Student: The target is a DUF4878 domain-containing protein from Gemmatimonadaceae: MRGHAWPSRVRGTVAAMAVVVLSACAKQVVSSGTTLPGASPVPSVTTDDPSTFGSATGKGAIEGFLKAVNAQDLQGMSALWGNAKGLARDQFKREELEKRLIVMQCLIQHDKAVFPEDRPRLVTGGRQEFLIELTKQGASARTSITTVQGPGGRWLVEDVDVAKLRDFCR

The starting nanobody, numbered sequentially, is: QVQLQESGGGLVQAGGSLRLSCAASGSISSISAMGWYRQAPGKQREFVAISFGTRTETAGSVKGRFTISRDNAKNTVYLQMNSLEPEDTAVYYCNVMHRARGYWGQGTQVTVSA

Tutor: Every structure here, and every gain, loss or tie, is computed rather than measured.

Student: The first trial changes the binder's F to T at position 52 and R to Q at position 101. F52 packs against target I102, V103, C106 and C169; R101 grazes target R100. Is this likely to make the binder stickier?

Tutor: No, likely far less sticky, with no reliable pose. Losing the ring from that hydrophobic patch may be responsible, but neither mutation is isolated. The start remains the reference.

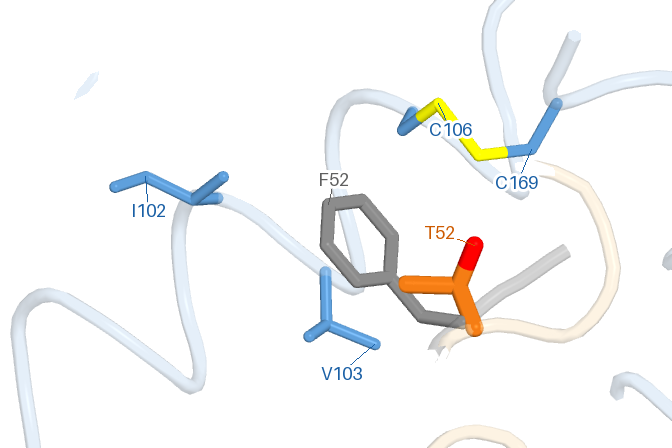
F to T at position 52, overlaid on the earlier pose near I102, V103, C106 and C169, with old side chains gray, new ones orange and target residues blue. Dashes in these pictures mark polar contacts in a single prediction; the text goes by what most predictions agree on, which may be fewer bonds.

Student: Next, T to G at position 54 and A to I at position 100. T54 hydrogen-bonds to target C169; A100 touches target W81 and D159. Keep or toss?

Tutor: Keep both; predicted binding improves, making this the reference. G54 only brushes C169, while I100 additionally reaches target M104 and V160. Better filling of that hydrophobic site plausibly helps, though either mutation could contribute.

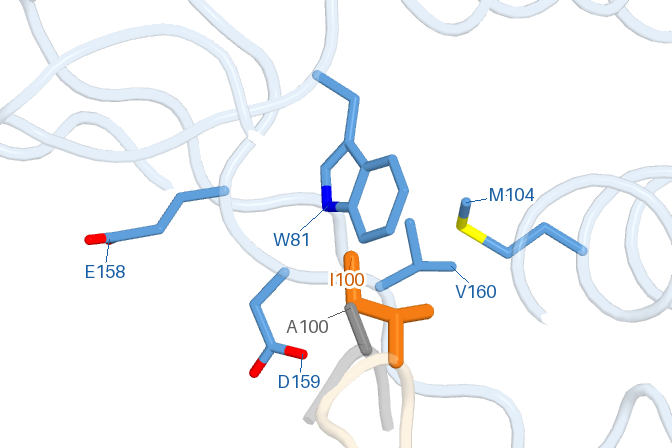
A to I at position 100, with target W81, M104, D159 and V160.

Student: Do F to Y at position 52, on its hydrophobic patch, and G to M at position 54, brushing target C169, strengthen binding?

Tutor: No, predicted binding stays about the same, so the reference stands. Y52 keeps the ring's contacts. M54 lies against target R166, D167, C169 and R170, for no net benefit.

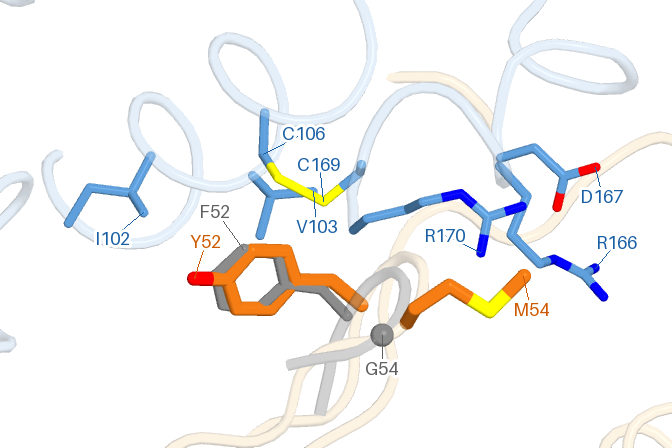
F to Y at position 52 and G to M at position 54, with target V103, R166 and C169.

Student: Take S to K at position 29 and R to K at position 101, which skim target A163 and R100 respectively. Has binding improved over the reference?

Tutor: No, modelled binding is on a par, and neither is retained. K29 finds no stable partner and K101 still skims R100, so the interface probably changes little.

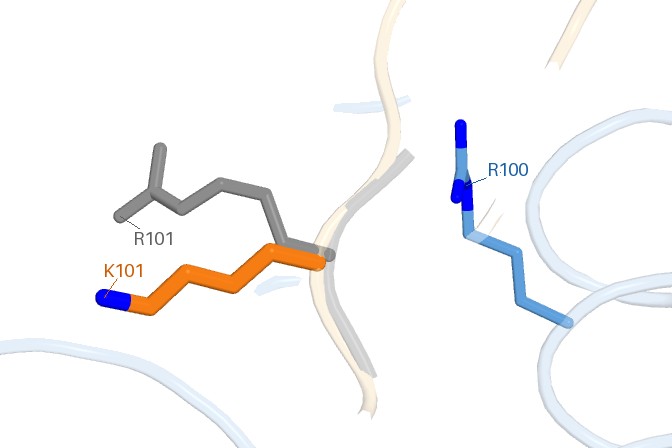
R to K at position 101, with target R100.

Student: What would you anticipate from I to N at position 31 and G to N at position 53? They lightly touch target R166 and C169 respectively.

Tutor: A large predicted decline, so both go. The asparagines hydrogen-bond to the target backbone, but the pose shifts and binder S30 leaves target V162 and A163. The new bonds may not repay that displacement.

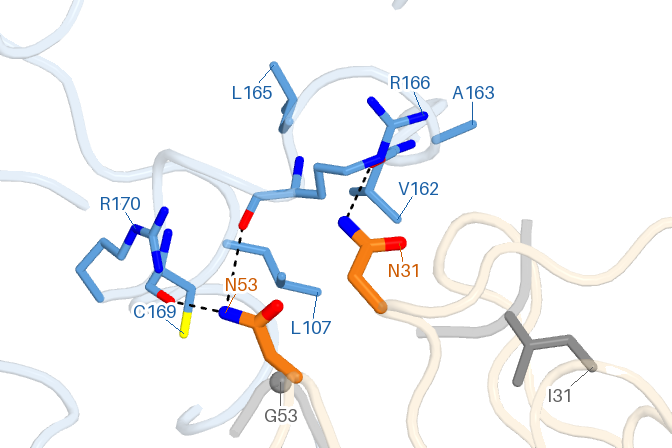
I to N at position 31 and G to N at position 53, with the old binder overlaid on the new pose near V162, R166 and C169.

Student: Now S to A at positions 30 and 32. S30 rests on target V162 and A163; S32 grazes target V103, L107 and V162. A weaker or stronger partner?

Tutor: Stronger, by prediction, and the new reference. The alanines touch the same residues, so contacts don't explain it. Perhaps methyl groups suit these nonpolar neighbours better than hydroxyls, which are costly to strip of water.

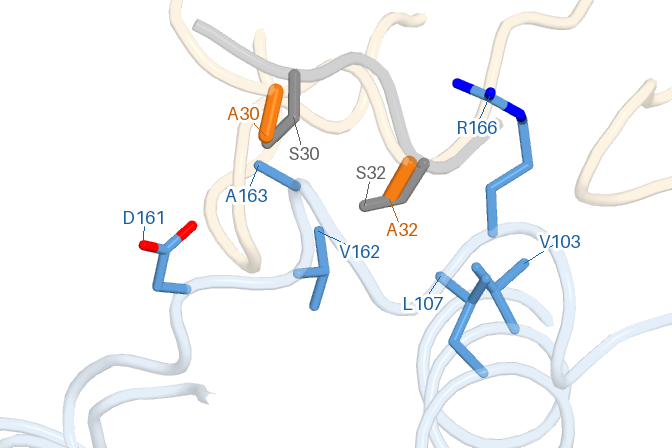
S to A at positions 30 and 32, with target V103, L107, V162 and A163.

Student: Consider G to E at position 53 and R to W at position 99. G53 brushes target R166 and C169; R99 forms salt bridges with target D159 and D161. Likely stickier?

Tutor: No, likely far less sticky; the reference holds. E53 pairs with R166, but uncharged W99 cannot form salt bridges, and binder A30 loses its packing. The new charge pair apparently cannot compensate.

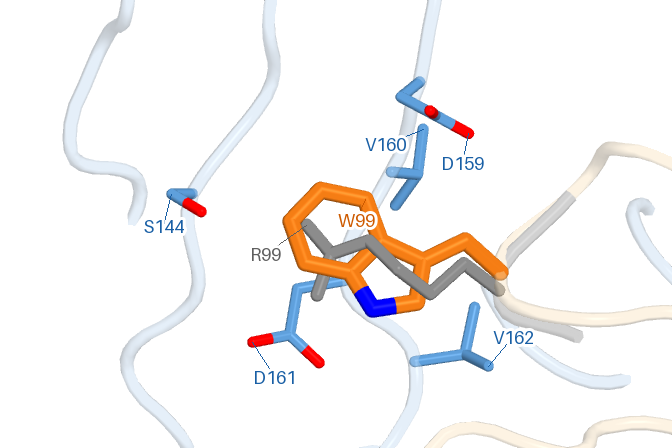
R to W at position 99, with target D159, V160 and D161.

Student: Keep or toss A to F at position 32 with I to L at position 100? A32 grazes target V103, L107 and V162; I100 sits against target W81, M104 and E158 through V160.

Tutor: Toss; predicted binding worsens sharply. F32 adds packing, but binder A30 loses target V162, and L100 loses W81 and E158. Crowding by the ring or leucine's different branching could be responsible.

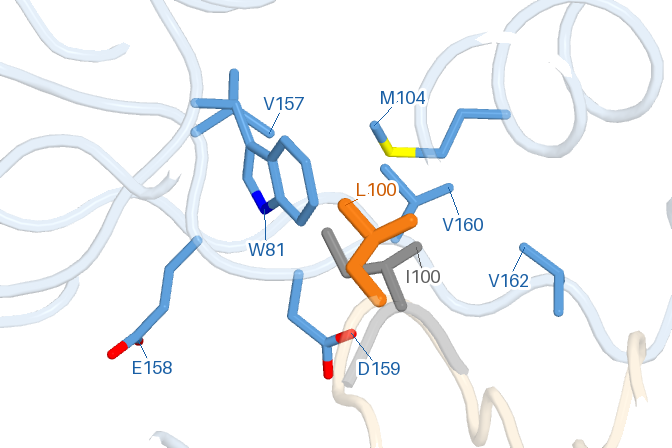
I to L at position 100, with target W81, M104 and V160.

Student: Does I to V at position 50, with F to Y at position 52, strengthen binding? I50 skims target K99 and V103; F52 covers its usual patch.

Tutor: No, computed binding is about level, leaving the reference unchanged. V50 has no consistent contact, and Y52 again preserves the packing, suggesting either ring serves.

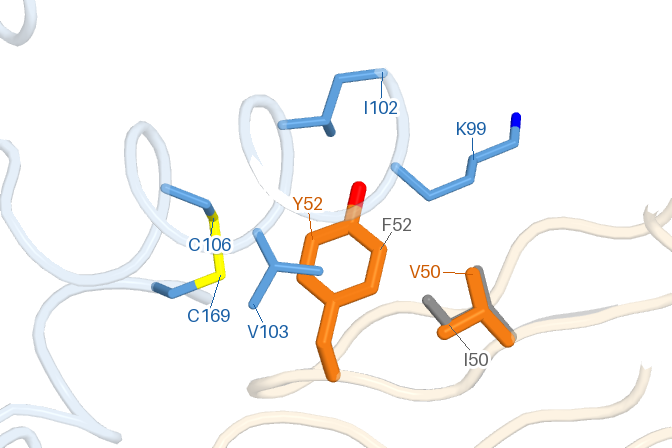
I to V at position 50 and F to Y at position 52, with target K99, I102 and V103.

Student: With F to L at position 52, on that same patch, and G to W at position 53, beside target R166 and C169, has binding improved?

Tutor: No, predicted binding has declined steeply; both are dropped. L52 retains only target V103. W53 meets target L107 and R166, while binder R55 loses target C106 and R170. Bulk seems misplaced within this CDR2 loop.

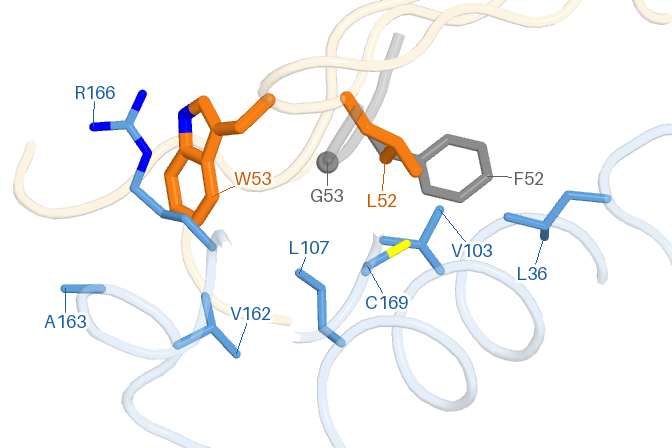
F to L at position 52 and G to W at position 53, with target V103, L107 and R166.

Student: What about A to S at position 32, near target V103, with I to L at position 100, against target W81 and M104?

Tutor: Expect a large decline; neither stays. The binder adopts another pose, with L100 on target L74, Q75 and E98. Both leucine variants fare badly, hinting that isoleucine's shape matters, though this one also undoes an earlier alanine.

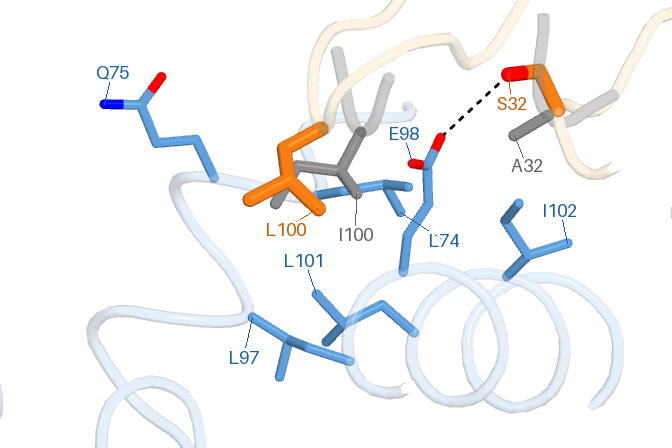
A to S at position 32 and I to L at position 100, with the old binder overlaid on the new pose near L74, Q75 and E98.

Student: Is G to L at position 53, with R to K at position 99, weaker or stronger? G53 borders target R166 and C169; R99 bridges target D159 and D161.

Tutor: Weaker, the prediction suggests, so the reference stays. The lysine touches both aspartates without salt bridges, although binder R101 gains one to D159. L53 adds packing as binder F52 and R55 lose some. Charge alone may not replace arginine's reach.

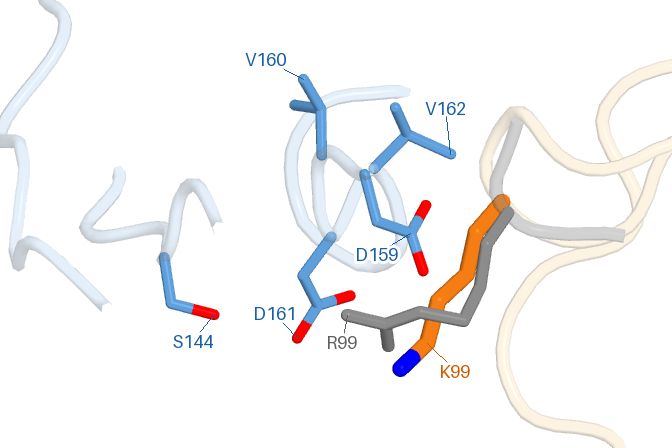
R to K at position 99, with target D159 and D161.

Student: Are R to E at position 55 and I to Q at position 100 likely to add stickiness? R55 contacts target C106 and R170; I100 occupies the site by target W81.

Tutor: No, likely far less sticky, with no dependable pose; both are discarded. Reversing a charge and putting an amide into a hydrophobic site could each hurt.

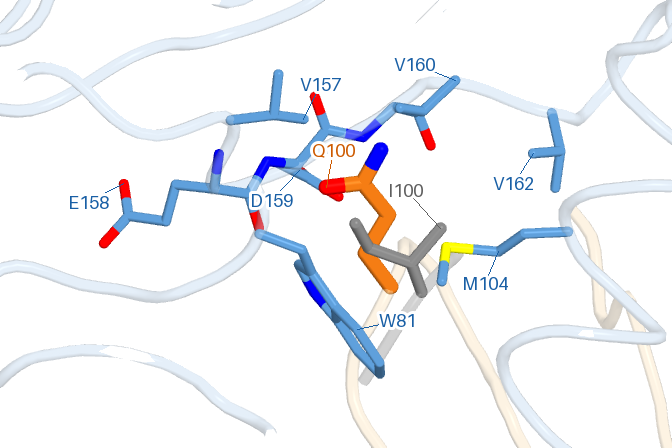
I to Q at position 100, overlaid on the earlier pose near W81, M104 and V160.

Student: Keep or toss A to P at position 30, on target V162 and A163, with R to G at position 99, bridging the target's aspartates?

Tutor: Toss; modelled binding is much worse. P30 preserves its contacts, but G99 loses the salt bridges and binder I100 slips off target V160. The missing arginine is the likelier cause.

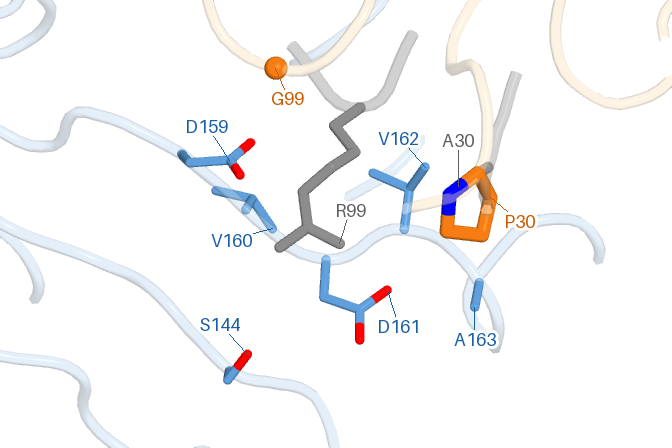
A to P at position 30 and R to G at position 99, with target D159, D161 and V162.

Student: Do N to H at position 95 and R to Q at position 101 strengthen binding? N95 grazes target E96; R101 in this reference forms a salt bridge with target E158.

Tutor: Yes, predicted binding strengthens, giving a new reference. H95 hydrogen-bonds to E96 and packs against it and target R100, plausibly helping. Q101 instead bonds to E158's backbone. Its tolerance here points to position 52 in the first trial's loss.

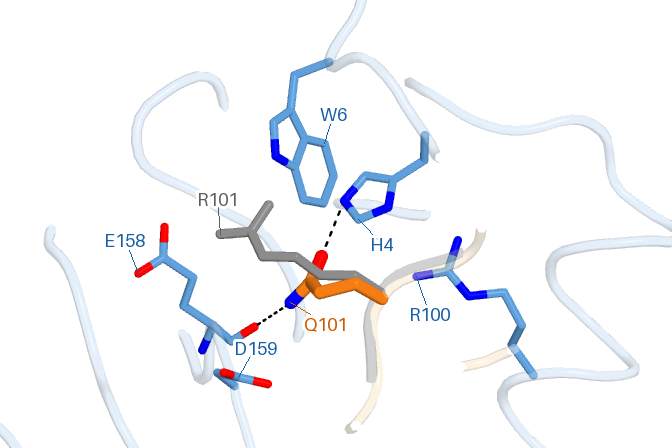
R to Q at position 101, with target R100, E158 and D159.

Student: With G to A at position 53, brushing target C169, and R to K at position 55, contacting target C106 and R170, has binding improved?

Tutor: No, computed binding is on a par, so the reference stands. A53 packs against C169 and K55 keeps the hydrogen bond to R170's backbone. These conservative mutations seem tolerated.

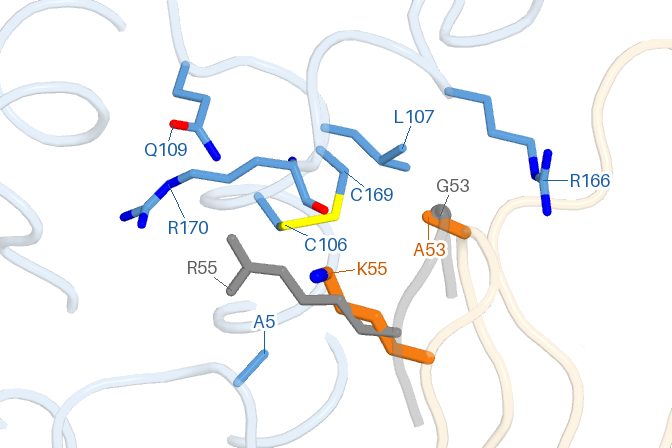
G to A at position 53 and R to K at position 55, with target C106, C169 and R170.

Student: Which design is best overall?

Tutor: The one carrying A30, A32, G54, H95, I100 and Q101, predicted to bind far better than the start: QVQLQESGGGLVQAGGSLRLSCAASGSISAIAAMGWYRQAPGKQREFVAISFGGRTETAGSVKGRFTISRDNAKNTVYLQMNSLEPEDTAVYYCHVMHRIQGYWGQGTQVTVSA

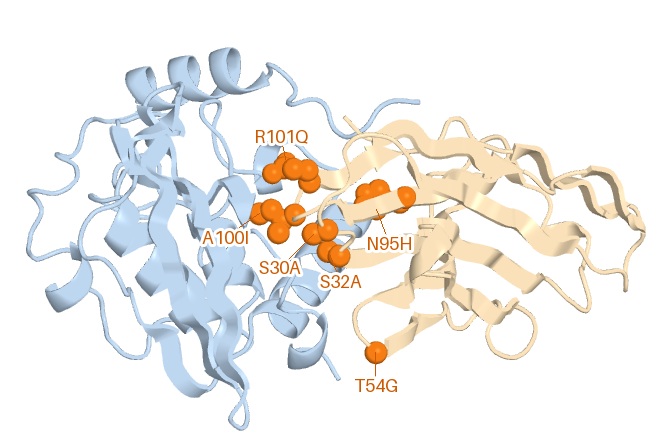
The final complex, target pale blue and binder pale orange, with side chains that differ from the start as orange spheres.

Student: What does this target want from a binder?

Tutor: With the caution that mutations came in pairs, the predictions favor an aromatic ring at binder position 52 against target I102, V103, C106 and C169; arginine at 99 for target D159 and D161; and isoleucine at 100 against target W81, M104 and V160. They also favor alanines at binder positions 30 and 32, histidine at 95 facing target E96, and arginine or lysine at 55.

They argue against anything larger than alanine at 53, removing the ring at 52, replacing arginine at 99, or putting leucine or glutamine at 100. Extra contacts seem of little use when they displace existing ones.